Side-chain requirements for a minibinder against a DUF4288 protein from Neptunomonas

A surface that mixes exposed hydrophobic side chains with charged and polar ones makes two demands of a binder: the nonpolar groups must be covered, and the polar groups that lose water in the process must find new partners. The site studied here, on a DUF4288 domain-containing protein from Neptunomonas, posed this problem across a helix, a short strand and the neighbouring loops. All structures and effects described below came from structure prediction rather than measurement, and real binding may differ.

The target sequence, which may represent one domain of the protein, was: MNSLYRYLHVIAYQEQEGLPSVVKVSSADHSYEDAGTNVTCTASRYEFSDGAIICCTEESDDDENDALCAEYWLTYRVLEHPENVIEPAMKQFTNRCQQAFWLKMQAVSR

The starting design, an 89-residue minibinder, was: MEVQLSDKVKADVEELEIKDGVTYEIIVWVPETKENLLYIEISGGVASIYTADDPDEPYYQLPIGEVDEETLKEILKEALEIAREVYGL

Modelled complex:
Amino acid sequence: MNSLYRYLHVIAYQEQEGLPSVVKVSSADHSYEDAGTNVTCTASRYEFSDGAIICCTEESDDDENDALCAEYWLTYRVLEHPENVIEPAMKQFTNRCQQAFWLKMQAVSR
Amino acid sequence: MEVQLSDKVKADVEELEIKDGVTYEIIVWVPETKENLLYIEISGGVASIYTADDPDEPYYQLPIGEVDEETLKEILKEALEIAREVYGL
Repeated sequence: MNSLYRYLHVIAYQEQEGLPSVVKVSSADHSYEDAGTNVTCTASRYEFSDGAIICCTEESDDDENDALCAEYWLTYRVLEHPENVIEPAMKQFTNRCQQAFWLKMQAVSR
Repeated sequence: MEVQLSDKVKADVEELEIKDGVTYEIIVWVPETKENLLYIEISGGVASIYTADDPDEPYYQLPIGEVDEETLKEILKEALEIAREVYGL
């Protein structure tokens, strides 16, 4: 069993110590305007050296946010598991600052 | 799932299906400023509450039985009290 945290840490920081590496990244932009509101939508697929595939979907509404902690509904989802199953298979954050906080709280105590 | 704890403080509650590990993760934060205050994990019948500046040692631990609606409300009530005590919120 593999922890999703370790894969997200690799995606965020690209540092490695015997962990699977990212071997391919592809992205698609599905941004659109809905009733006068701009919705930025990007899906990125991260393929790992162990066969894992993780998709990160980012959505934001431009109406209310600065760039750093803007509301970016971030969803990480495992599309393909490696030989050992990744748990949890999905994790969500309401912005990039929350993701950074979560990673900080995981890396030090676990 | 988002839960409003007070006028200024929310909790994001996420259930994890991890056997023998963390079963819920909760982040307590201030939406207006995006400031993250507390991290809470529920594992092995214990809710452990961490403050943002000390990820190594829980600020408070609350023994619980089963995780249900009532025990989650108790955990969130404690979290709000800690946010008030530690951050003045």

In the starting model, binder residues Ile27, Asn36, Tyr39, Tyr50 and Pro55 lay against the target helix bearing Phe101 and Met105. Binder Glu14 and Glu25 formed salt bridges with target Lys91, and binder Glu41 formed another with target Arg110. Each variant was built on, and compared with, the best design available at that point, here called the template.

T51E made the modelled interaction much weaker. Binder Thr51, on the fifth strand, had only grazed target Met105, yet with glutamate there the binder could no longer be placed reliably. So marginal a contact explained little, although a charged group may have been unwelcome near methionine, or the strand may have relied on the β-branched threonine.

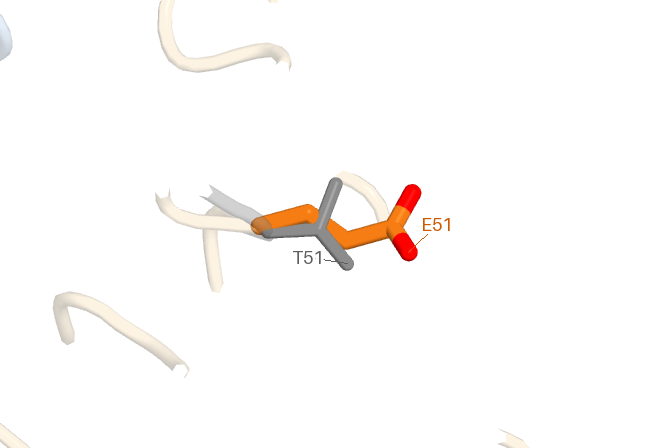
T51E laid onto the template pose, with the old side chain in gray and the new in orange; target residues, blue in these close-ups, are too distant to appear here. These views use one predicted model apiece and draw its polar contacts as dashes; the text follows the consensus of the predictions, so the two can differ.

With E14D/E25K, the modelled interaction also weakened greatly, and no dependable pose remained. Both binder glutamates, on adjacent strands, had paired with target Lys91. Glu14 had also hydrogen-bonded to the backbone of target Gln92, and Glu25 to target Trp102. Aspartate shortened the reach of one, while lysine reversed the charge of the other. Repulsion from Lys91 was a plausible cause, but the mutations were not separated.

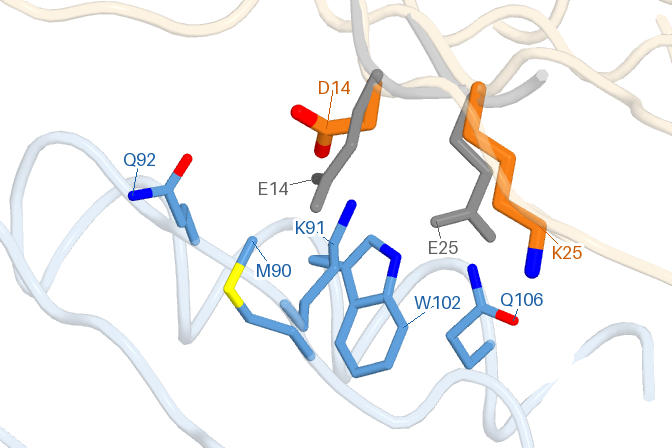
E14D/E25K laid onto the template pose, with target Met90, Lys91, Gln92, Trp102 and Gln106.

E14D/E25K/N36I/Y39F gave a far weaker modelled interaction, again without a credible complex. In the template, binder Asn36 had hydrogen-bonded to the backbone of target Cys97, and binder Tyr39 to target Gln106; neither isoleucine nor phenylalanine has a side chain able to do so. Because E14D/E25K had already abolished the pose, the result said little about the added mutations.

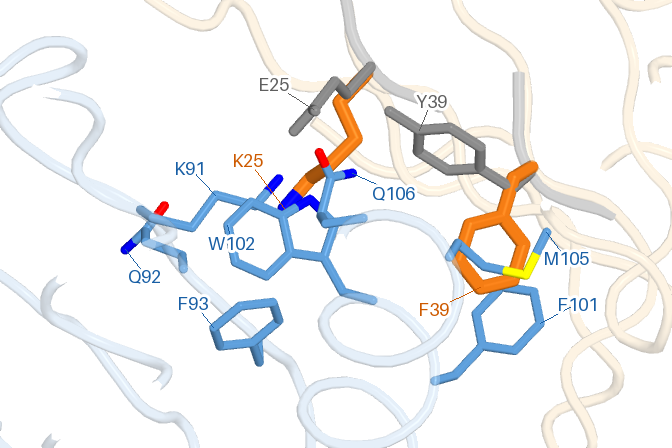
Y39F and E25K laid onto the template pose, near target Lys91, Gln92, Phe101, Trp102, Met105 and Gln106.

A large loss of predicted binding followed I27L/Y50M/P55W/D56G. Binder Ile27 had rested against target Gln98 and Phe101, Tyr50 and Pro55 against target Met105, and Asp56 against target Val108. The variant reshaped much of the surface facing the helix, and its position on the target became uncertain. No single mutation could be held responsible.

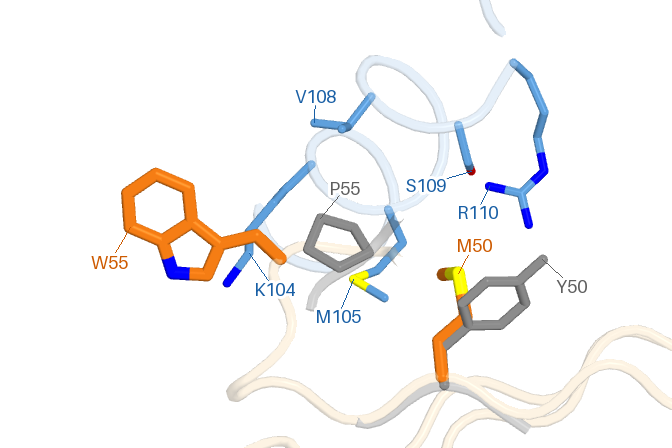
P55W and Y50M laid onto the template pose, near target Lys104, Met105, Val108 and Arg110.

L38E/A52P likewise left the modelled interaction much weaker and the pose unresolved. Binder Leu38, on the fourth strand, had lightly touched target Phe101, and the backbone of the binder's loop residue Ala52 had hydrogen-bonded to target Lys104. Glutamate introduced charge near an aromatic ring, while proline restricted the backbone and removed its amide hydrogen. Either might have disturbed the fit.

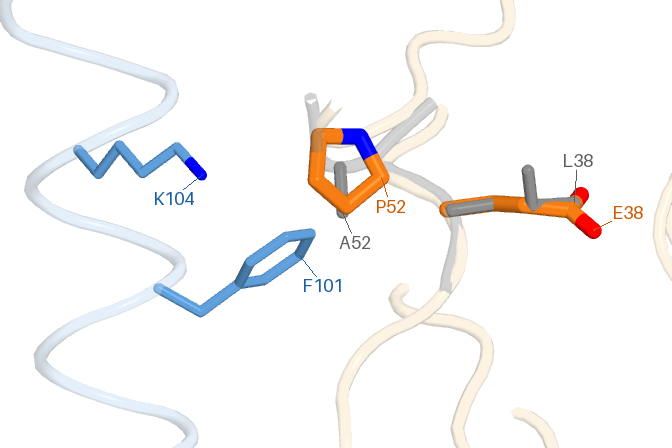
A52P/L38E laid onto the template pose, with target Phe101 and Lys104.

The single mutation A52Y sharply weakened the modelled interaction, leaving no well-defined complex. Tyrosine could in principle have made the same backbone hydrogen bond to target Lys104 as alanine. The loss therefore suggested that the binder loop lay too close to the helix to accept a large ring.

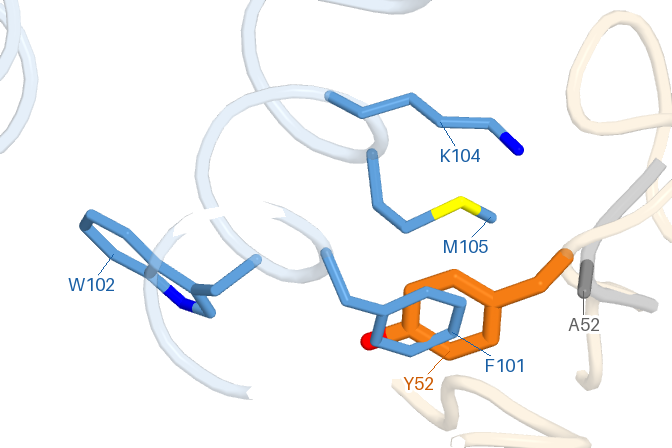
A52Y laid onto the template pose, with target Phe101, Trp102, Lys104 and Met105.

For L38I/P55L, the modelled interaction was weaker, although the binder stayed in place. Ile38 brushed target Phe101 as leucine had, and Leu55 extended the proline's contact with target Met105 to Lys104 and Val108. Binder Asp12 gained a hydrogen bond to target Thr94, and binder Glu14 a contact with target Gln92. However, binder Ala52 lost its bond to Lys104, and binder Glu25 no longer lay against target Trp102. The wider coverage may have come at the cost of a slight displacement.

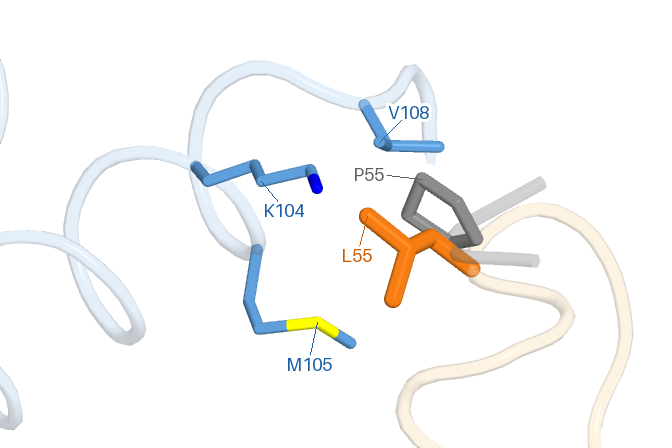
P55L with target Lys104, Met105 and Val108.

K34F/A52W weakened predicted binding severely, and no trustworthy pose was found. Binder Lys34, in a loop, had lain against target Cys69. Tryptophan at position 52 was consistent with the crowding inferred for tyrosine beside target Lys104, though Phe34 may have contributed.

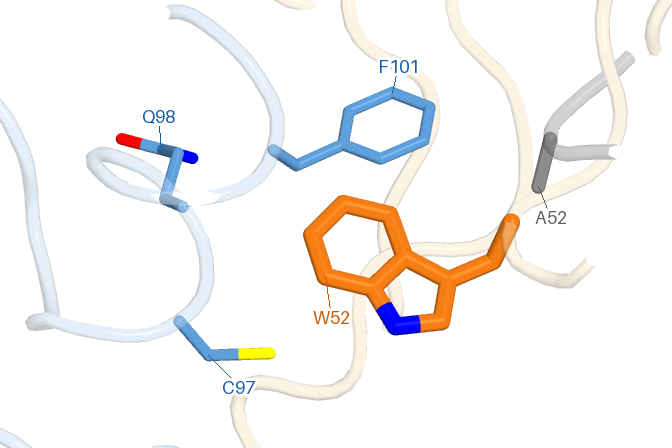
A52W with target Cys97, Gln98 and Phe101.

P31A made the modelled interaction stronger and became the template. Neither proline nor alanine at this binder loop position made lasting contact with the target, but binder Tyr39 now also lay against target Trp102. The effect was presumably indirect: releasing the proline's backbone constraint may have let the sheet settle more closely on the helix.

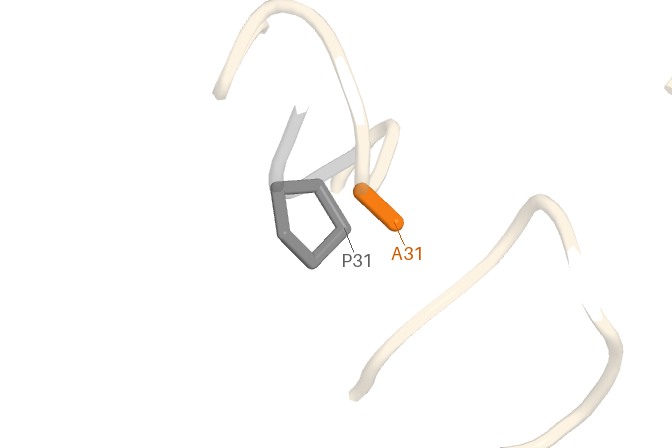
P31A, with the previous binder laid onto the new pose and no target residue near enough to be drawn.

E25D/P55Q left the modelled interaction essentially unchanged, and was not retained. Binder Asp25 kept both the salt bridge to target Lys91 and the hydrogen bond to target Trp102, suggesting that the carboxylate mattered more than the length of its side chain. Binder Gln55 remained against target Met105, exchanging the proline's contact with Ala107 for one with Val108.

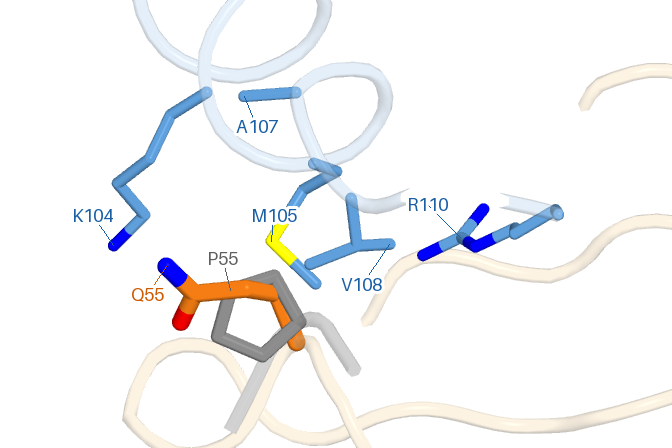
P55Q with target Lys104, Met105, Ala107, Val108 and Arg110.

Under N36F, the modelled interaction became far weaker and the pose unreliable. Binder Asn36 had sat against target Phe101, and a second aromatic ring might have been expected to pair well with it. The result suggested instead that this loop position depended on the shape or polarity of asparagine.

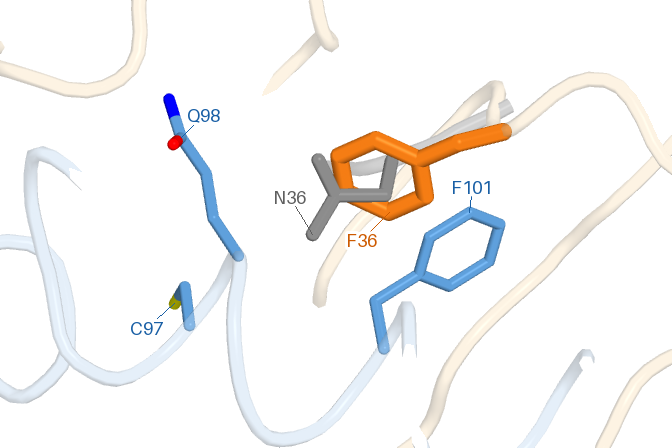
N36F with target Cys97, Gln98 and Phe101.

K19S/V22T/G44D/T51P produced a much weaker modelled interaction, though a pose persisted. Binder Ser19 kept the backbone hydrogen bond to target Glu87 and added one through its hydroxyl. Positions 22 and 44 made no steady contact before or after. Binder Pro51 lost the threonine's light touch on target Met105, and binder Tyr39 lost contact with target Trp102. These changes hardly accounted for so large a decline; proline within a strand, or the loss of a flexible loop glycine, may have strained the binder itself.

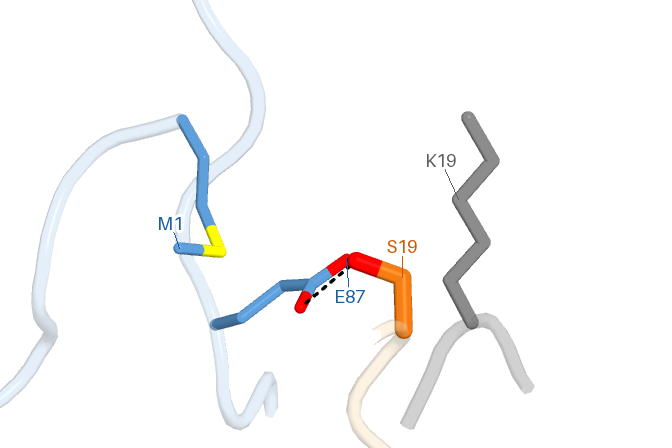
K19S with target Met1 and Glu87.

Predicted binding fell steeply with D7L/I18V/W29F/Y39L, which could not be placed with confidence. Binder Asp7 had made no stable contact, while Ile18 and Trp29 had only skimmed target Glu87 and Gln98, respectively. Binder Tyr39, by contrast, had covered target Phe101, Trp102 and Met105 and hydrogen-bonded to Gln106. Losing its ring was the likeliest cause, although this was not isolated.

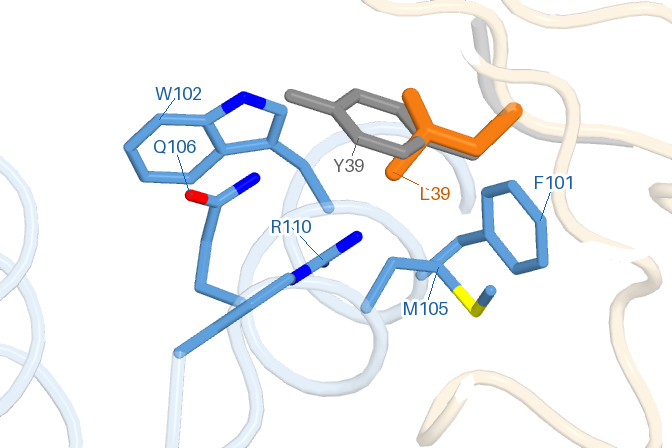
Y39L laid onto the template pose, with target Phe101, Trp102, Met105, Gln106 and Arg110.

E14T weakened the modelled interaction. Binder Glu14 had run alongside target Lys91 and Gln92, forming a salt bridge with the former and a hydrogen bond to the backbone of the latter. Threonine managed only a hydrogen bond to Lys91, probably because it was too short. Although binder Glu25 gained a bond to target Gln106, binder Lys19 lost its bond to target Glu87 and binder Tyr39 its contact with target Trp102.

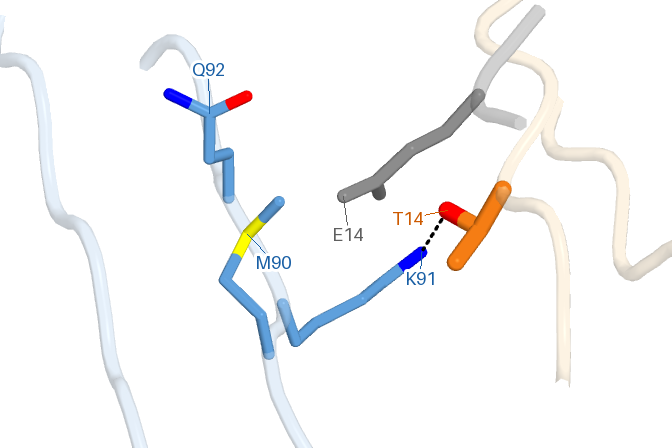
E14T with target Met90, Lys91 and Gln92.

P55W alone rendered the modelled interaction much weaker, with no settled pose. Binder Pro55 had fitted against target Met105 and Ala107. Since variants carrying leucine or glutamine here had stayed on the target, the rigid bulk of the indole seemed a likelier cause than the loss of proline. This mutation might also have sufficed to explain the earlier result with I27L/Y50M/P55W/D56G.

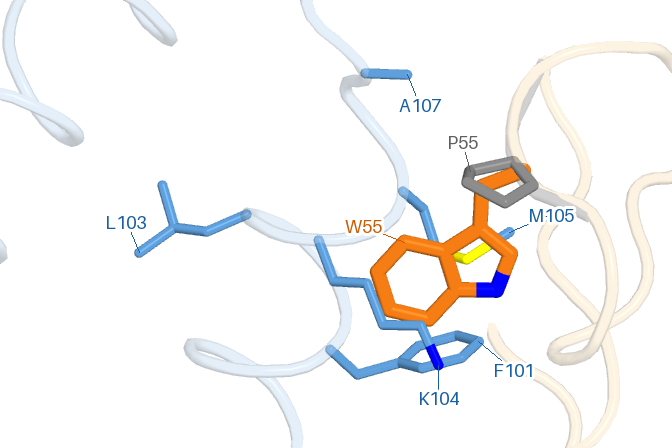
P55W laid onto the template pose, with target Phe101, Leu103, Lys104, Met105 and Ala107.

N36A caused a large drop in predicted binding, and the complex was again poorly defined. Alanine offered less surface to target Phe101 and could not have crowded it, so excess size could not explain every loss at binder position 36. The asparagine amide, which had reached the backbone of target Cys97 in the starting model, may have helped to position or shape this loop.

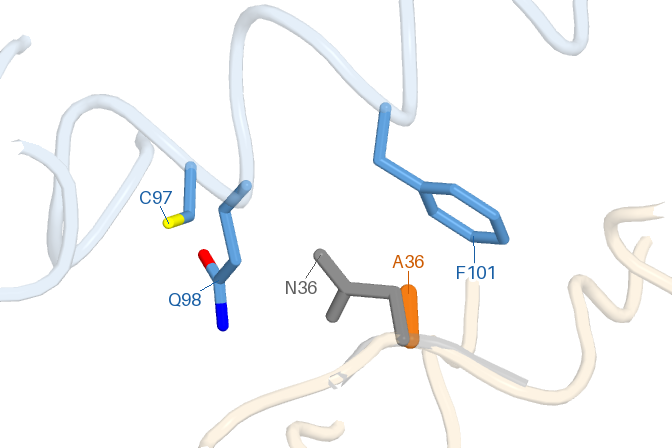
N36A laid onto the template pose, with target Cys97, Gln98 and Phe101.

With E14Q/I82V, the modelled interaction grew stronger, and both mutations entered the template. Binder Gln14 gave up the salt bridge but still lay along target Lys91 and Gln92 and bonded to the Gln92 backbone. Together with the threonine result, this suggested that reach and hydrogen bonding mattered more here than charge. Position 82, in the binder's helix, made no lasting target contact, but an indirect contribution from valine could not be excluded.

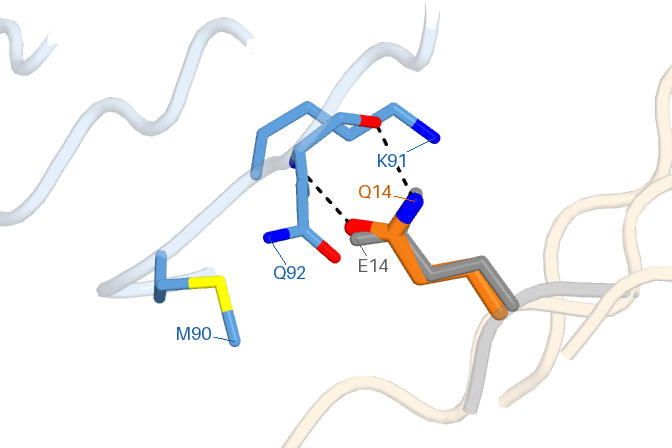
E14Q with target Met90, Lys91 and Gln92.

K19S/W29F/Y39F/D56G strengthened the modelled interaction and was adopted as the template. Binder Ser19 added a hydroxyl bond to target Glu87 while keeping the backbone bond. Binder Phe39 still covered target Phe101, Trp102 and Met105, without the bond to Gln106. Phe29 lost the tryptophan's faint contact with target Gln98, which gained a hydrogen bond from binder Asp12, and Gly56 only grazed target Val108 and Arg110. No mutation could be credited individually. Each had appeared in a much weaker predicted complex, showing that a poor combination need not condemn all its members.

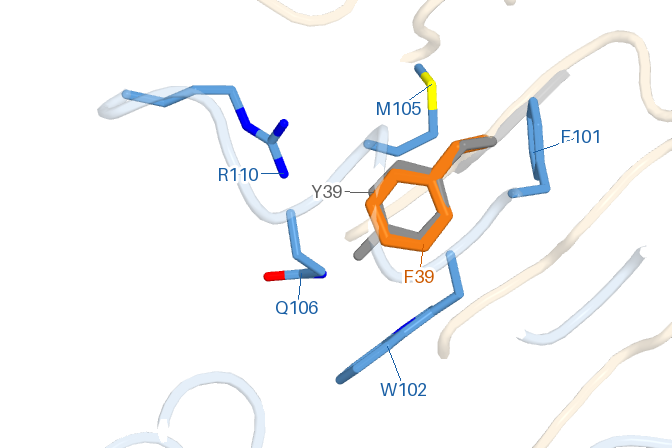
Y39F with target Phe101, Trp102, Met105, Gln106 and Arg110.

This variant was the best design overall, carrying E14Q/K19S/W29F/P31A/Y39F/D56G/I82V. Its interface was predicted with confidence, and its modelled interaction was far stronger than that of the starting design.

Its sequence was: MEVQLSDKVKADVQELEISDGVTYEIIVFVAETKENLLFIEISGGVASIYTADDPGEPYYQLPIGEVDEETLKEILKEALEVAREVYGL

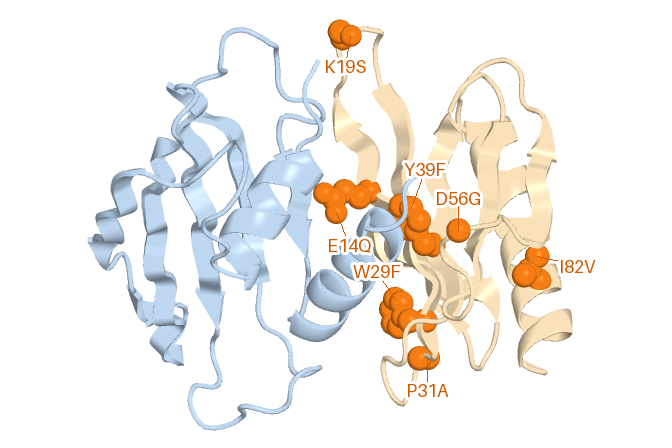
The final complex, with the target in pale blue, the binder in pale orange and the side chains that differ from the start as orange spheres.

Taken together, the predictions favored a binder that covered target Phe101, Trp102 and Met105 with an aromatic ring at position 39, supported by Ile27, Tyr50 and Pro55. The hydroxyl at position 39 appeared dispensable. Around this core, they favored a carboxylate at position 25 for target Lys91 and Trp102, a long polar side chain at 14 to reach the Gln92 backbone, and asparagine at 36 beside Cys97 and Phe101. At the rim, the best model paired binder Asp12 with target Gln98, Ser19 with Glu87, and Glu41 with Arg110, although none of these pairings was tested in isolation.

The predictions disfavored large aromatic residues at binder positions 52 and 55, where alanine and proline fitted close to target Lys104 and Met105. They also disfavored replacing Asn36, shortening residue 14 and placing glutamate at 51, and, less certainly, a positive charge at 25 or proline at 51 or 52. Away from the contact surface, alanine was preferred to proline at position 31. Overall, the models favored preserving a close fit to the helix, with well-placed polar partners around it, over adding hydrophobic bulk.